Scientist: The target is a NIPSNAP family protein from Chloroflexota, possibly just one domain: MICFYSNQRKVNVIYELRIYECFAGKLSNLHDRFANHTMKLFEKQGITNIGYWVTDVGPNSNELTYILGFKDAAHRTKSWENFRNDPEWQKVFEESHADGIIVKNVRNQILIPTPYSPVK

The starting binder is a nanobody, numbered straight along its chain: QVQLQESGGGSVQAGGSLTLSCAASGYTSDGIIIGWFRQAPGKENEGVAAINIDSGSTTYADSVKGRFTISRDNAKDTVYLRMNSLKPEDTAIYYCASFTQWETSDNQRPYWGQGTQVTVSS

This is the structural model for those sequences.
Amino acid sequence: MICFYSNQRKVNVIYELRIYECFAGKLSNLHDRFANHTMKLFEKQGITNIGYWVTDVGPNSNELTYILGFKDAAHRTKSWENFRNDPEWQKVFEESHADGIIVKNVRNQILIPTPYSPVK
Amino acid sequence: QVQLQESGGGSVQAGGSLTLSCAASGYTSDGIIIGWFRQAPGKENEGVAAINIDSGSTTYADSVKGRFTISRDNAKDTVYLRMNSLKPEDTAIYYCASFTQWETSDNQRPYWGQGTQVTVSS
């Protein structure tokens, strides 16, 4: 009579950790671009903003750390493609370079929550 | 894969002109930006000029506006930096860099050239 099925009905939500290291003196320019433009443009493309942090203690303080959420890998692939091809983003990106290039490099990881994570 | 090679550096007197070249190949996507950067002894790397290959839009650091011009030759896959009215403070190693896959891609950094020395004597 008892029929136990795994609660694996959820599509695996995935998260993407991104760390932007900036050229000297450019972190504030990056913050302005994200606060005024990029976060809205992510949501326009169906990308979920999870959180944004600066390094308080760590090996590098000239960086922005943030996490995005996606429905699944296919959604991530399509959403990034749509974001890169968005003329509004392309204009914002181009205009943000009026005072020079901001971002020196990007590191990322694609993450799946553990079963005990409060963020699922 | 993007490959960059700078040339055209050298020594000139103040007030003179030089043109740097960045031979760039391997472009495969829209939104390519090629930038020139410079590093003087004891100073941090600073952006000088940039050009968006697709739109042709250009940007310049305030310190070089009106004196430097960035341009491209799509037939040769070459980006140029024409530097006029050179000053001793323009003395630096000049690098070109390609920002073809950065910010929205996985674990990306700009591709950098080897650099070319510019020396401006008074």

How does it sit?

Colleague: It has no reliably predicted position on the target. Every structure and outcome here is computed, not measured, with each effect coming from a comparison of modelled interfaces. Edits always change the binder, and the parent sequence is the best design so far.

Scientist: Suppose I claim that N52S/Q101S, in CDR2 and CDR3, binds better than the parent sequence. Do you agree?

Colleague: No, it is predicted to bind worse. Both amides become small hydroxyls, but neither design docks convincingly, so contacts cannot explain the drop.

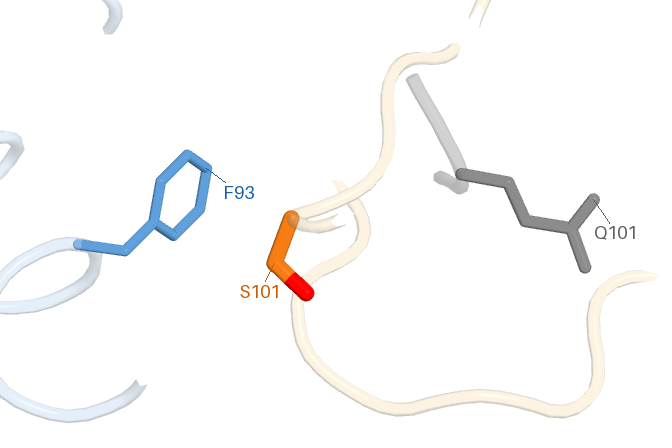
Q101S near target Phe93, with the old binder laid onto the new pose; close-ups show old side chains gray, new ones orange and target residues blue. Only one of the repeated predictions is pictured each time, with dashes for its possible hydrogen bonds; the description keeps to bonds found in a majority of the models.

Scientist: Is F99H/R109Y, in CDR3, an upgrade?

Colleague: A predicted downgrade. One ring becomes more polar and a positive charge gives way to another ring, with the placement still uncertain.

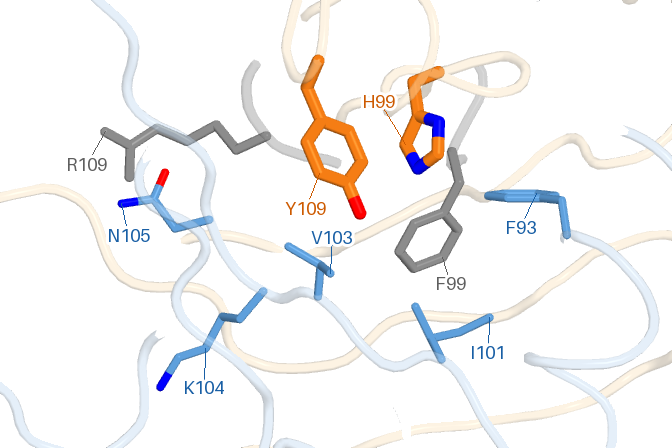
F99H/R109Y with target Phe93, Ile101, Val103, Lys104 and Asn105.

Scientist: If T59F/W102G were the only difference, would binding stay the same?

Colleague: No, it is expected to decrease. CDR2 gains an aromatic ring, while CDR3 trades its largest side chain for flexible glycine. No dependable contacts emerge.

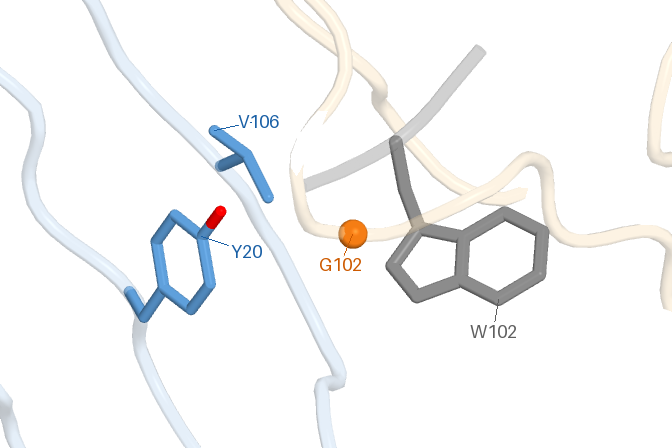
W102G near target Tyr20 and Val106, with the old binder overlaid on the new pose.

Scientist: With W102H/N107R, would the binder hold on more firmly?

Colleague: Less firmly, by prediction. CDR3 gets a smaller ring and an added positive charge, and still finds no definite site.

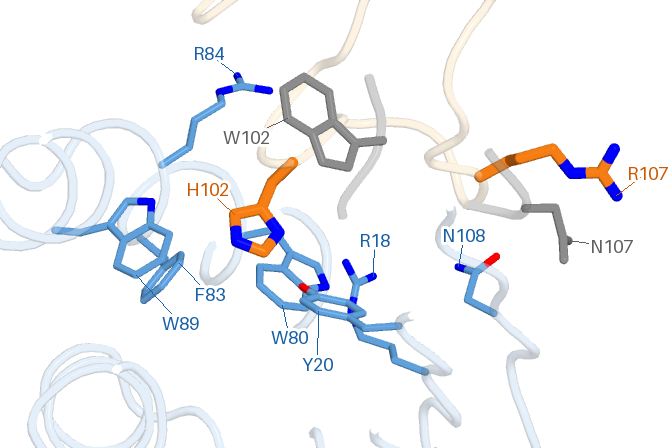
W102H/N107R near target Arg18, Tyr20, Trp80 and Asn108, with the old binder overlaid on the new pose.

Scientist: Explain what W102Y/T104D does.

Colleague: It impairs modelled binding. Tyrosine keeps an aromatic ring in CDR3 and aspartate adds a negative charge, but the pose stays unresolved. Each replacement of the binder's Trp102 so far comes with another edit, so none proves tryptophan necessary.

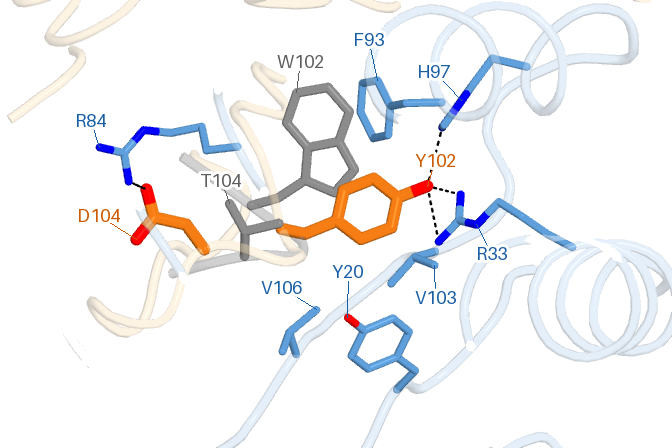
W102Y/T104D with target Tyr20, Arg33, Arg84 and Phe93.

Scientist: Agree or disagree: F99W/T104S beats the parent sequence?

Colleague: Disagree; predicted binding is weaker. These CDR3 edits are conservative, enlarging a ring and removing a methyl group, and they leave the docking in doubt.

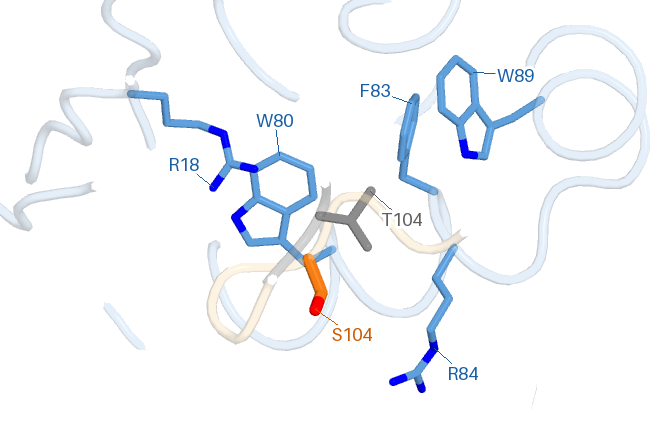
T104S with target Arg18, Trp80, Phe83, Arg84 and Trp89.

Scientist: Would S57I/E103T be a step up?

Colleague: A step down, as computed. CDR2 becomes greasier and CDR3 loses a negative charge, with no trustworthy interface to show which matters.

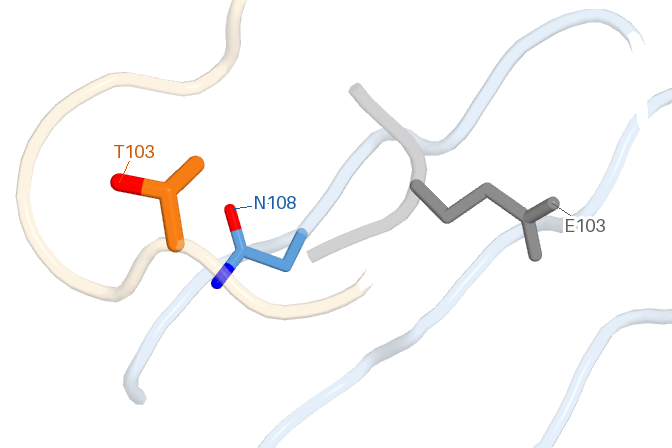
E103T near target Asn108, with the old binder overlaid on the new pose.

Scientist: Would binding be unchanged with F99W/N107F alone?

Colleague: No, it is predicted to fall. Extra aromatic surface in CDR3 could help if it met a matching patch, but no such fit is established.

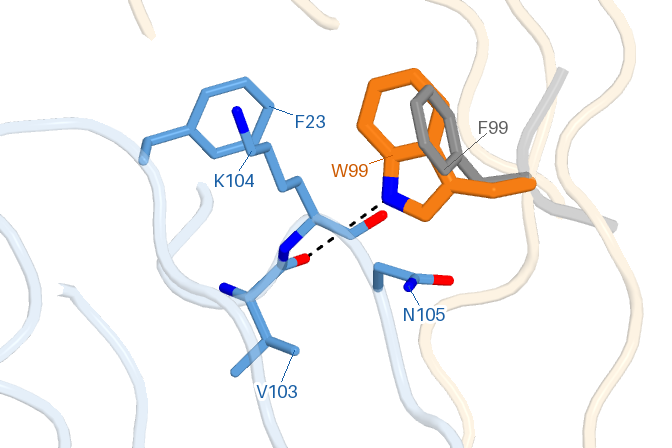
F99W near target Phe23, Val103, Lys104 and Asn105, with the old binder overlaid on the new pose.

Scientist: Would E103F/R109K give a tighter grip?

Colleague: The expected grip is looser. In CDR3, an acid becomes a hydrophobic ring and one positive side chain replaces another. The binder remains unplaced, leaving the cause open.

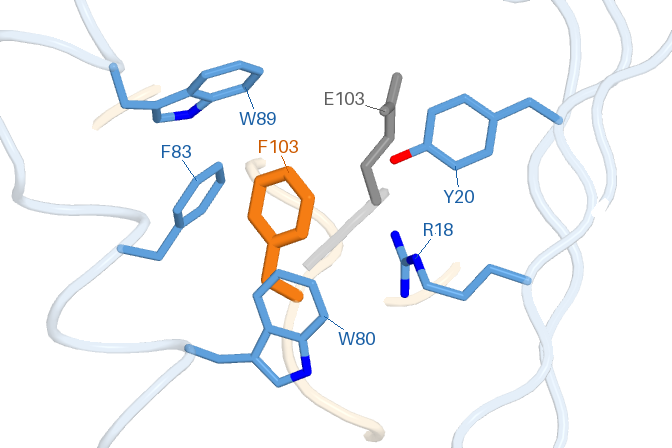
E103F near target Arg18, Tyr20, Trp80, Phe83 and Trp89, with the old binder overlaid on the new pose.

Scientist: What is the effect of I33V/S57I?

Colleague: It weakens predicted binding. CDR1 loses a carbon and CDR2 swaps a hydroxyl for a branched hydrocarbon, without settling on a site.

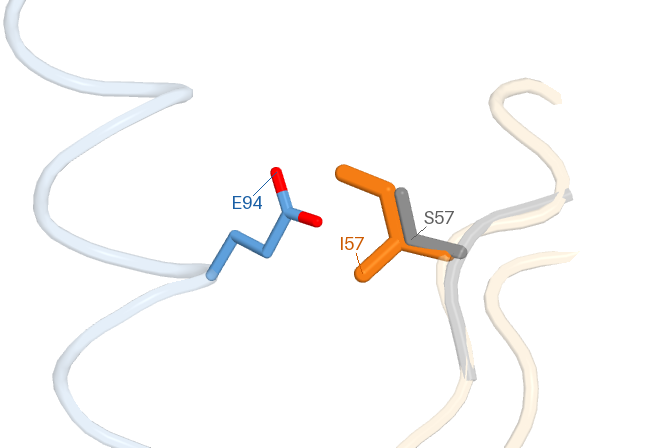
S57I near target Glu94, with the old binder overlaid on the new pose.

Scientist: Say I call N52S/D106R a better binder. Agreed?

Colleague: No, it is modelled as worse. This mutant shortens a CDR2 side chain and reverses a CDR3 charge, but its orientation is too uncertain to blame a particular repulsion.

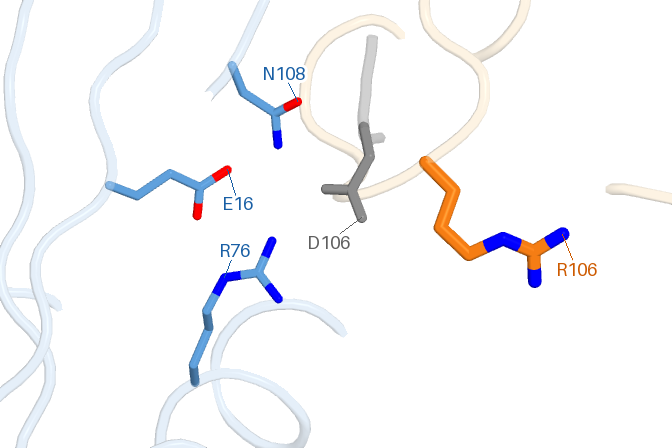
D106R with target Glu16, Arg76 and Asn108.

Scientist: Is I53L/D106R an improvement?

Colleague: No, a predicted setback. The same reversal now accompanies a mild reshaping in CDR2, again without a credible pose. Arginine may be unwelcome there, though it never appears alone.

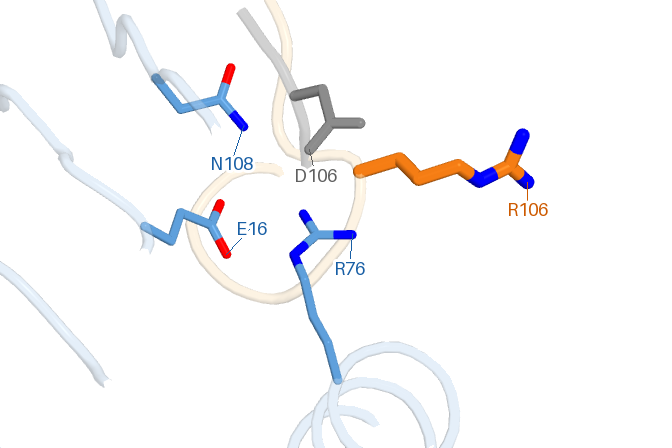
D106R, from the I53L/D106R mutant, with target Glu16, Arg76 and Asn108.

Scientist: With only D106G/R109W changed, would binding hold steady?

Colleague: No, computed binding declines. CDR3 sheds two opposite charges for flexibility at one position and bulk at the other, and no reliable contacts appear.

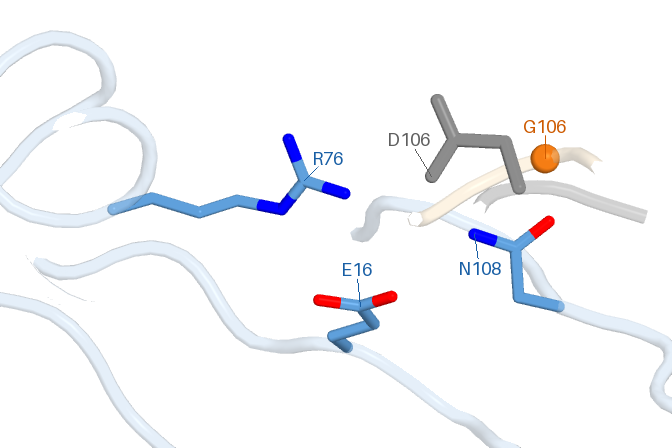
D106G with target Glu16, Arg76 and Asn108.

Scientist: Would the binder cling more firmly with S57D/N107L?

Colleague: Less firmly, the prediction says. CDR2 gains an acid and CDR3 loses a hydrogen-bonding amide. Where the mutant sits is unclear, so the parent sequence remains the starting design.

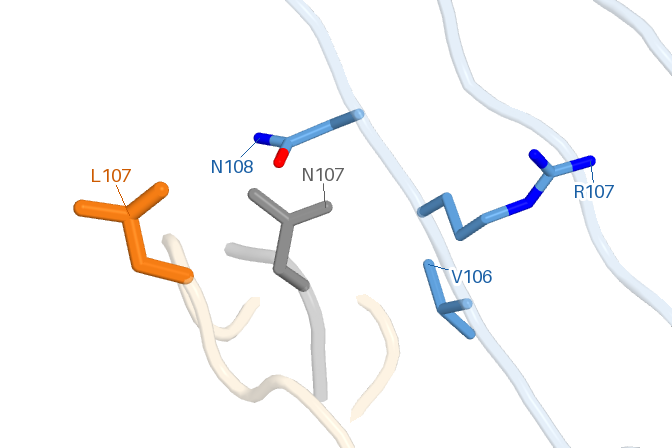
N107L with target Val106, Arg107 and Asn108.

Scientist: Explain what Q101S/Q108W does to binding.

Colleague: It greatly enhances predicted binding, and both edits carry forward. Neither CDR3 glutamine had assignable contacts. Now the binder's Ser101 nestles against the target's helical Trp89 and Phe93, with a backbone hydrogen bond to Trp89. The binder's Trp108 lies against target Val103, Asn105 and Val106, and forms a backbone-to-backbone hydrogen bond with Val106.

Plausibly, the broad indole covers the valines and steadies the loop along the target's strand, while compact serine fits beside the aromatic rings. Neither edit earns sole credit: Q101S fared worse when paired with N52S, and Q108W never appears alone.

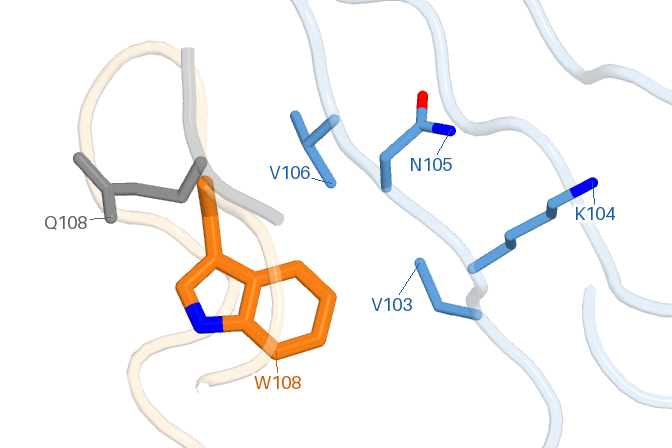
Q108W with target Val103, Lys104, Asn105 and Val106.

Scientist: Agree or disagree: D30S/N52S improves on this parent sequence?

Colleague: Agree, it is predicted to bind better, and both edits stay. In CDR1, the binder's Ser30 only grazes target Gln90, as Asp30 did. In CDR2, Asn52 merely brushed the target's helical Glu94, whereas Ser52 hydrogen-bonds to it. Elsewhere, binder Pro110 comes to rest on target Lys104, and binder Thr104 loses its packing against target Arg84.

The short hydroxyl probably meets the carboxylate at a better distance, though D30S could contribute. Both earlier mutants containing N52S fared worse, so any benefit may depend on an established pose or on the accompanying edit.

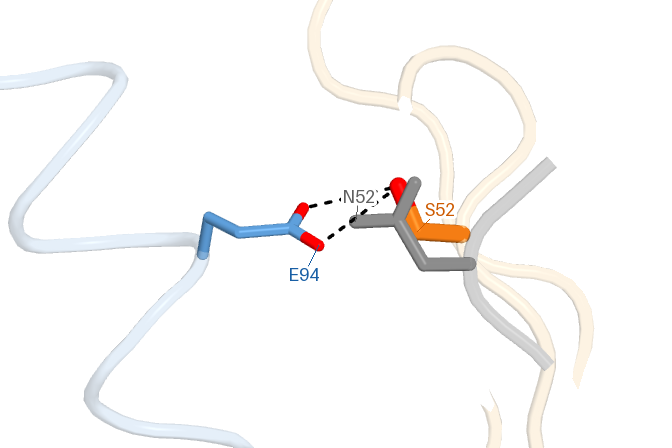
N52S with target Glu94.

Scientist: Which design is best overall?

Colleague: D30S/N52S/Q101S/Q108W, with a confidently modelled interface and far better predicted binding than the start: QVQLQESGGGSVQAGGSLTLSCAASGYTSSGIIIGWFRQAPGKENEGVAAISIDSGSTTYADSVKGRFTISRDNAKDTVYLRMNSLKPEDTAIYYCASFTSWETSDNWRPYWGQGTQVTVSS

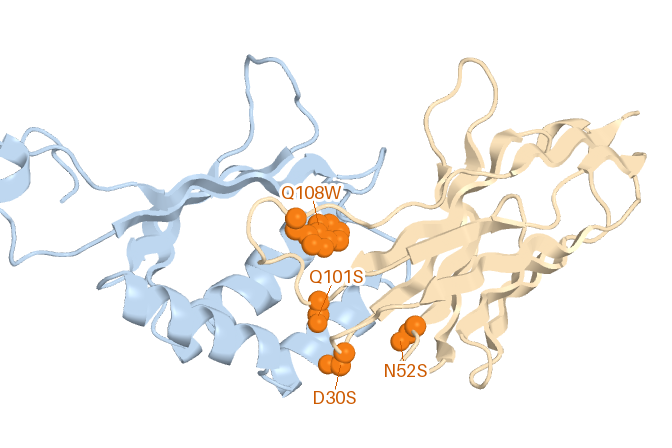
The whole final complex, with the target pale blue, the binder pale orange and side chains that differ from the start as orange spheres.

Scientist: So what does this target want from a binder?

Colleague: The predictions favor a CDR3 that reaches both helices and strands, with a small polar residue at binder position 101 and a large aromatic at 108. Hydrophobic support comes from binder Phe37 and Phe99 on target Phe23 and Ile101, binder Trp112 on Phe23, and binder Ile33 on target Phe93, His97 and Ile101.

Polar groups have specific partners. The binder's Ser52 and Ser55 hydrogen-bond to target Glu94. Its acidic Glu103 and Asp106 form salt bridges with target Arg33 and Arg76, respectively, although Asp106 also lies near the like-charged target Glu16. Binder Thr104 hydrogen-bonds to target Arg18 and Arg84, and binder Asn107 to target Asn108.

The predictions give reason to avoid stripping those acids, replacing the binder's Phe99, Trp102, Thr104 or Asn107, or adding aromatic bulk indiscriminately. That caution is tentative, since those edits came in pairs on a binder with no settled position. What they favor most is bulk where it meets a hydrophobic patch, and short hydroxyls where a hydrogen-bond partner is within reach.